Mutating a minibinder against a DUF3471 domain-containing protein

Our target was a DUF3471 domain-containing protein from Rhodocytophaga, with this sequence: MYFPFILILLLTSSFTTSTPTNSFSGLHFFNVADVKEYEGIYSFQEDSPVRKYTITSKDNDLYGEADSYGANKLVKQAEADTFVSTSTYGSTIIFTRDGSTKKVTGLRLIIQGNTLQASRDK

The starting minibinder, our first lead, was: NEEEDEEELEELLEILRKFLPDVRERLSKRIEKVKESGSEEDVKALILMITFSILIFLDIMKKIAEAAEKIQ

A model of the two together, with the target as the first chain:
Amino acid sequence: MYFPFILILLLTSSFTTSTPTNSFSGLHFFNVADVKEYEGIYSFQEDSPVRKYTITSKDNDLYGEADSYGANKLVKQAEADTFVSTSTYGSTIIFTRDGSTKKVTGLRLIIQGNTLQASRDK
Amino acid sequence: NEEEDEEELEELLEILRKFLPDVRERLSKRIEKVKESGSEEDVKALILMITFSILIFLDIMKKIAEAAEKIQ
């Protein structure tokens, strides 16, 4: 007799896993200080195909440059700390933060399903 | 204006000029590692380096083409 109750609980748990009805899904309001927190040089491991990634800002927009081969504008996504590069090949940039200080400490660079992790210099 | 567009093209050509010898050097080092080790891991790393080099090269070339169109 327990199987029906377990199935019902799992189904009700599925119904209570939220769609976030929170209206914060679109944090379209940014200020210059928010964008500036990402600025910096991020270094990959020595054997990585990309050695560094440089983040700059201009007029509340972010730009990312792999090594020294040209900057591309980064377009903010709905997910926190997540951007997509306007490069021809495209890429996703997800900034990482320290869990206690909330400071940006690194980024993940995702290109064609390959993930490279970089640590912020300073 | 036309001076700014020409400066952009020259900057991109300088990026390409630096990119090509950098890629050649890095690929040569990866090829030597493959020759020495023969390992699957070093072959995979070489292929990944080639892939990223191609993607970055195409991005540079597209920007050059776009800058050249502006000069007309």

All structures and binding changes here were predicted by computation, not measured.

1. When F19Y and D22Y were introduced into the starting binder, predicted binding was greatly weakened. Both tyrosines lay against target Y69, but position 22 lost its hydrogen bond to that residue and its salt bridge to target R51. Binder R26 also lost its salt bridge to target D67. Those broken polar links probably mattered, though the two mutations were not tested separately.

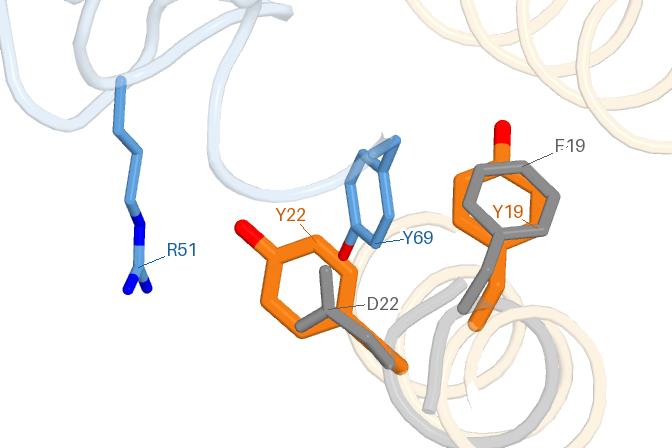
D22Y and F19Y near target R51 and Y69, with old side chains in gray, new ones in orange and target residues in blue. Dashes in these pictures mark polar contacts in a single prediction; the text counts only contacts that most of the models share.

2. The mutant bearing R26Q, F52I and K63L was predicted to engage the target far less tightly than the current lead. Glutamine gave up arginine's bonds to target D67 and the backbone of S48 and P49. Isoleucine no longer reached target V50, N114 or L116, and leucine lost lysine's hydrogen bonds to target A71 and N72. Any of these losses could have contributed.

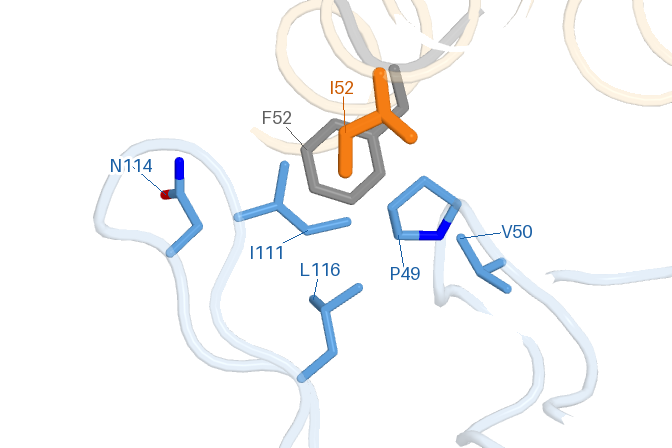
F52I among target P49, V50, I111, N114 and L116.

3. Swapped into the current lead, F52L and I60A severely impaired modelled binding. Leucine kept target P49 and I111 and picked up Q112, but let go of V50, N114 and L116. Alanine removed a faint contact with target Y69. Both side chains shrank at once, so we could not apportion the damage.

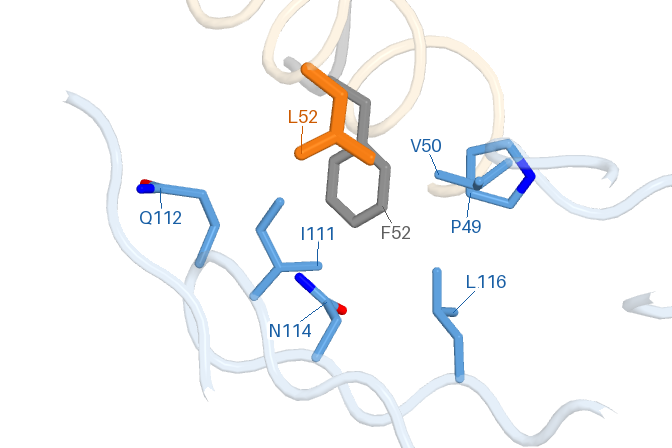
F52L with target P49, V50, I111, Q112, N114 and L116.

4. When A45I and T51L were introduced, predicted binding improved, and this mutant became the current lead. Neither position had made a steady contact before; now I45 grazed target D47, and L51 grazed target Q112 and N114. Binder R30 traded a backbone hydrogen bond for a salt bridge with target D47, while some packing elsewhere was lost. The larger hydrophobic side chains may have extended the edges of the interface.

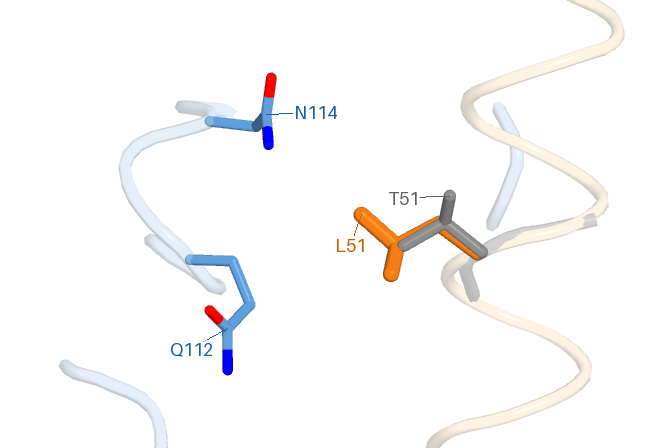
T51L beside target Q112 and N114.

5. The mutant bearing L55I and I60M was expected to bind less tightly than the current lead. Position 55 still rested on target Y89, and methionine packed against target Y69, which isoleucine had only brushed. These contacts did not explain the decline.

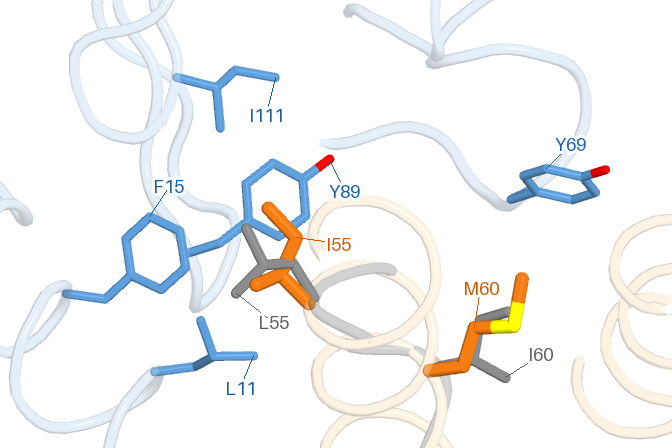
L55I and I60M, with the old binder laid onto the new pose, near target residues including Y69, Y89 and I111.

6. Placed in the current lead, R30N, L48A and I60V sharply reduced computed binding. Asparagine lost arginine's packing and salt bridge with target D47, and alanine gave up target N114, only skimming P49. Position 60 remained at the fringe of target Y69. Shortening residues 30 and 48 seemed the likelier cause, though no mutation was isolated.

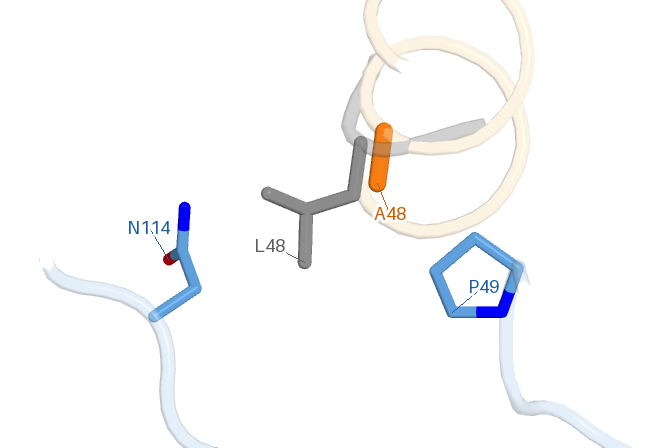
L48A near target P49 and N114.

7. When M49L was introduced alone, predicted binding improved, and the mutation was carried forward. Leucine sat against target P49 just as methionine had. Nearby, binder I45 settled onto target D47, while binder R30 lost its salt bridge to that residue. Leucine is branched and less flexible than methionine, so it may have offered the proline ring a better-defined surface.

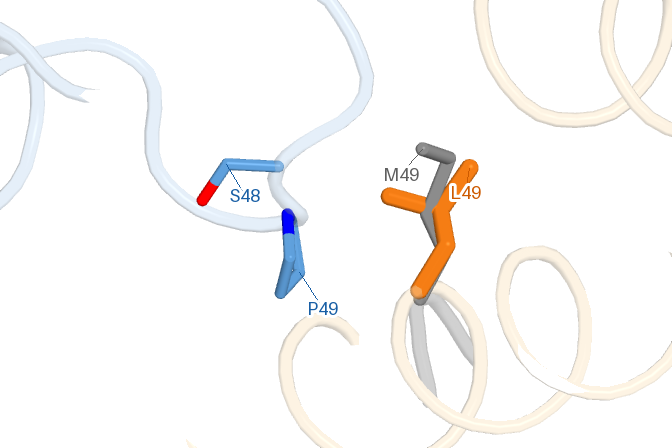
M49L next to target S48 and P49.

8. The mutant bearing K18L and L58Q was predicted to engage the target about as tightly as the current lead, which we kept. Position 18 still only brushed target Y69, and position 58 lost a glancing contact with target T88. Such marginal contacts apparently counted for little.

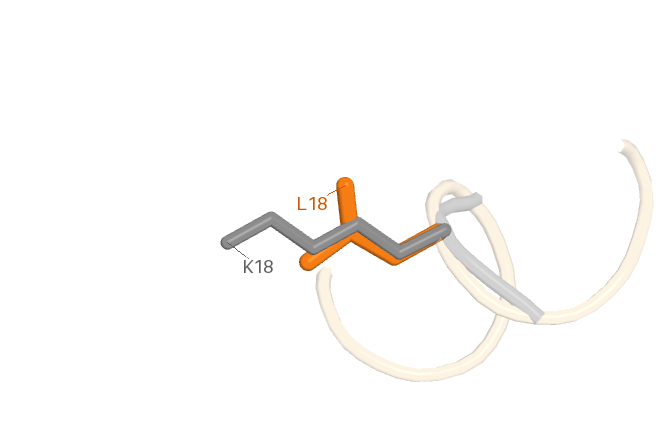
K18L, with no target residue close enough to be drawn.

9. Swapped into the current lead, R30L impaired predicted binding. Arginine had by now been only lightly touching target D47, and leucine made no steady contact at all. A positive charge near that acidic loop may have helped even without a salt bridge, since electrostatic attraction reaches beyond direct contact.

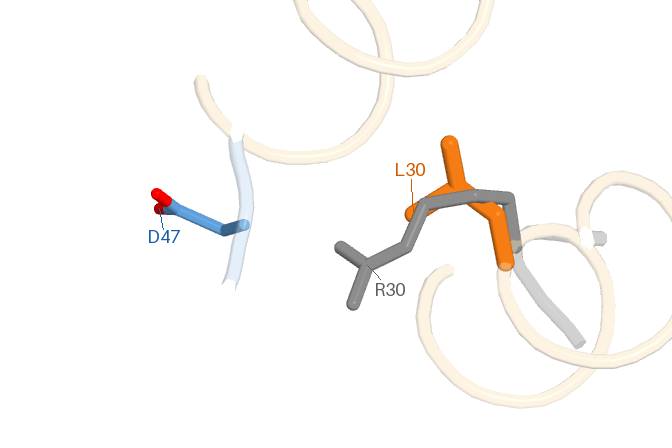
R30L and target D47.

10. When D59T was introduced, modelled binding was greatly weakened. Aspartate had nestled against target S87, T88 and Y89, hydrogen bonding to both the backbone and the side chain of T88. Threonine kept only the S87 contact and the backbone bond. Its short, branched side chain presumably could not present polar atoms to both partners.

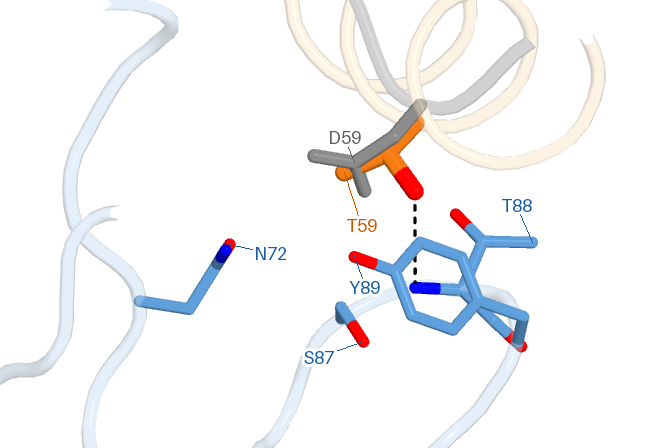
D59T with target N72, S87, T88 and Y89.

11. The mutant bearing L48F was computed to bind far less tightly than the current lead. Leucine had leaned on target N114, and phenylalanine also reached target P49, I111 and Q112. However, the pose shifted: binder F52 came off target P49 and N114, and binder I45 off target D47. The ring seemed to win its contacts at its neighbours' expense.

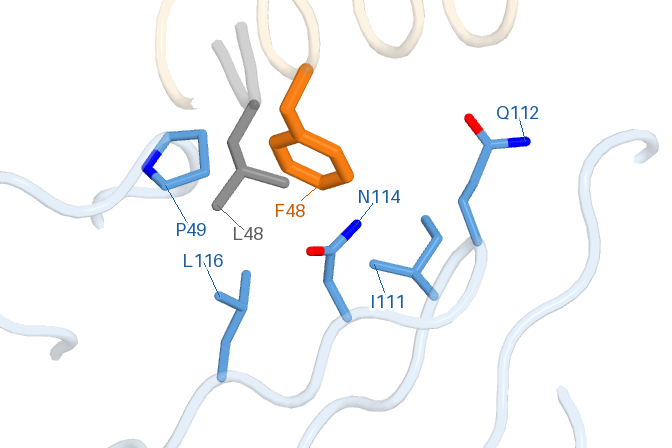
L48F among target P49, I111, Q112, N114 and L116.

12. Substituted into the current lead, D59N left predicted binding essentially unchanged and was not kept. Asparagine preserved both hydrogen bonds to target T88, still lay against S87 and Y89, and added a bond to target N72. Set beside the threonine result, this suggested that shape and hydrogen bonding mattered more here than negative charge.

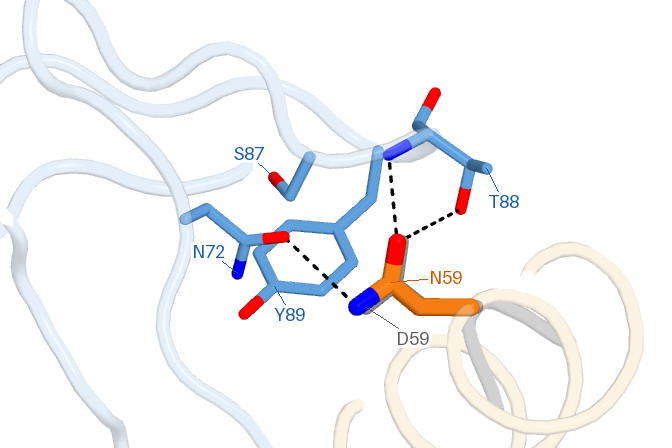
D59N with target N72, S87, T88 and Y89.

13. When F52E was introduced, predicted binding fell steeply. Glutamate retained target P49 and I111 but lost V50, N114 and L116. It also put a carboxylate in a largely nonpolar patch, where shedding water without a compensating partner was probably costly.

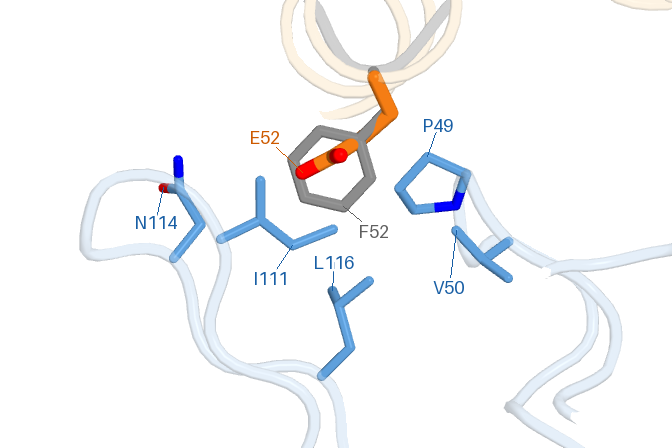
F52E among target P49, V50, I111, N114 and L116.

14. The mutant bearing L48W and D59E was predicted to hold the target far less tightly than the current lead. Glutamate kept aspartate's contacts. Tryptophan added target P49 and I111, while binder F52 again lost target P49 and N114, and binder I45 lost its packing on target D47. The echo of L48F suggested crowding, although D59E could have contributed.

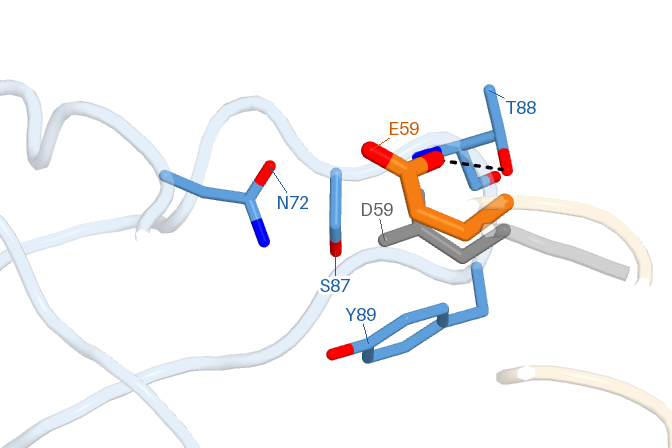
D59E near target N72, S87, T88 and Y89.

15. Swapped into the current lead, D22F and K62D badly impaired computed binding. Phenylalanine lay against target R51 and Y69 without aspartate's salt bridge or hydrogen bond, and binder R26 lost its bridge to target D67, as in the first mutant. Position 62 still touched target T88, but binder K63 lost its bond to the backbone of target A71. Aromatic packing again looked a poor substitute for the polar network, though the charge reversal at 62 may also have hurt.

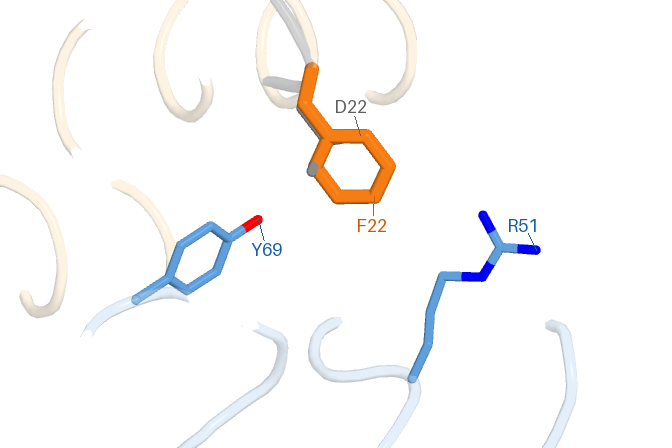
D22F beside target R51 and Y69.

16. When R26A, L51H and D59E were introduced, predicted binding was much weaker. Alanine gave up arginine's bonds to target S48, P49 and D67, and binder D22 lost its salt bridge to target R51. Histidine gained a hydrogen bond to target Q112, and glutamate kept both bonds to target T88. Losing R26 was a plausible cause, but we could not separate it from the other mutations.

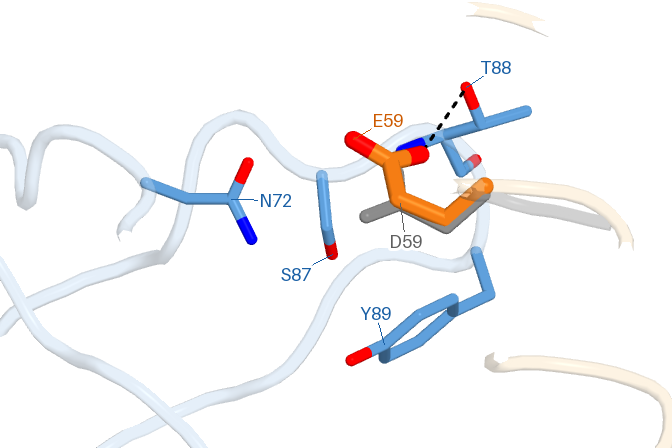
D59E with target N72, S87, T88 and Y89.

17. The mutant bearing E2R was expected to bind about as tightly as the current lead, which stayed in place. Neither side chain made steady contact with the target, consistent with a position outside the interface.

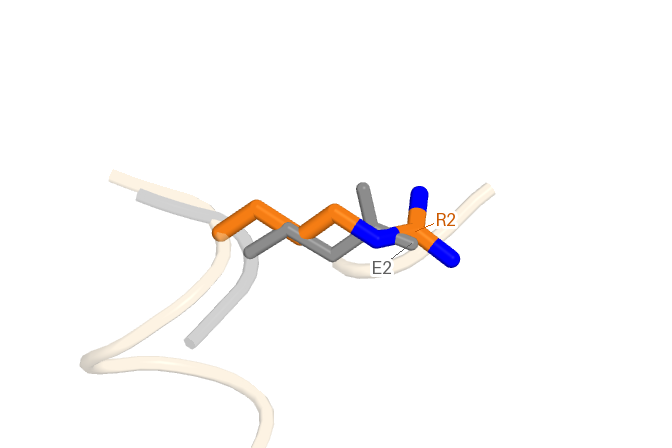
E2R, with no target residue near enough to be drawn.

18. Placed in the current lead, E41K, F52V and E69K boosted predicted binding, and all three were kept. Binder K41 made a light new contact with target D47, while binder position 69 still made no steady contact. Valine retained only target P49 from phenylalanine's broad patch, so packing did not explain the gain. Replacing two glutamates with lysines may have suited the target's acidic residues, but no mutation could be credited alone.

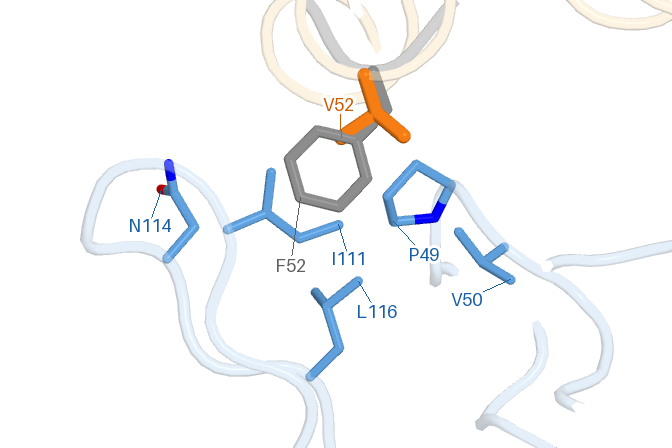
F52V among target P49, V50, I111, N114 and L116.

That mutant was the best overall. It carried E41K, A45I, M49L, T51L, F52V and E69K, had a confidently modelled interface, and was predicted to bind far better than the start.

Its sequence was: NEEEDEEELEELLEILRKFLPDVRERLSKRIEKVKESGSEKDVKILILLILVSILIFLDIMKKIAEAAKKIQ

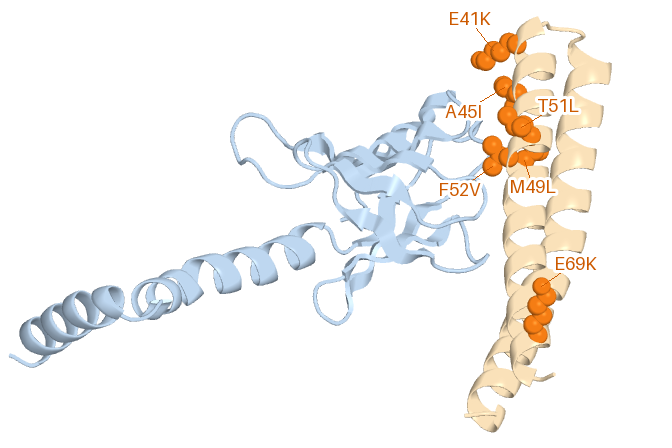
The final complex, with the target in pale blue, the binder in pale orange and side chains that differ from the start as orange spheres.

So what did this target want? On the binder's first helix, the predictions favored keeping aspartate at 22 and arginine at 26, paired with target R51 and D67, while hydrophobic I15 and F19 rested on target Y69. They also favored arginine over leucine at 30, near target D47.

On the second helix, they favored moderate aliphatic side chains: I45, L48, L49, L51 and V52, around target D47, P49 and N114. Of the new residues there, only L49 was tested alone. Binder L55 and I56 covered target Y89 and Y69. Position 59 did best with aspartate or asparagine bonding to target T88, alongside binder K62 on T88 and binder K63 bonded to target A71 and N72.

The predictions argued against an aromatic ring at binder position 48, glutamate at 52 and threonine at 59 and, less directly, against aromatics at 22 or removing R26. Extra contacts were no guarantee of better predicted binding: L48F touched more of the target and fared far worse, while the best design did without the ring at 52.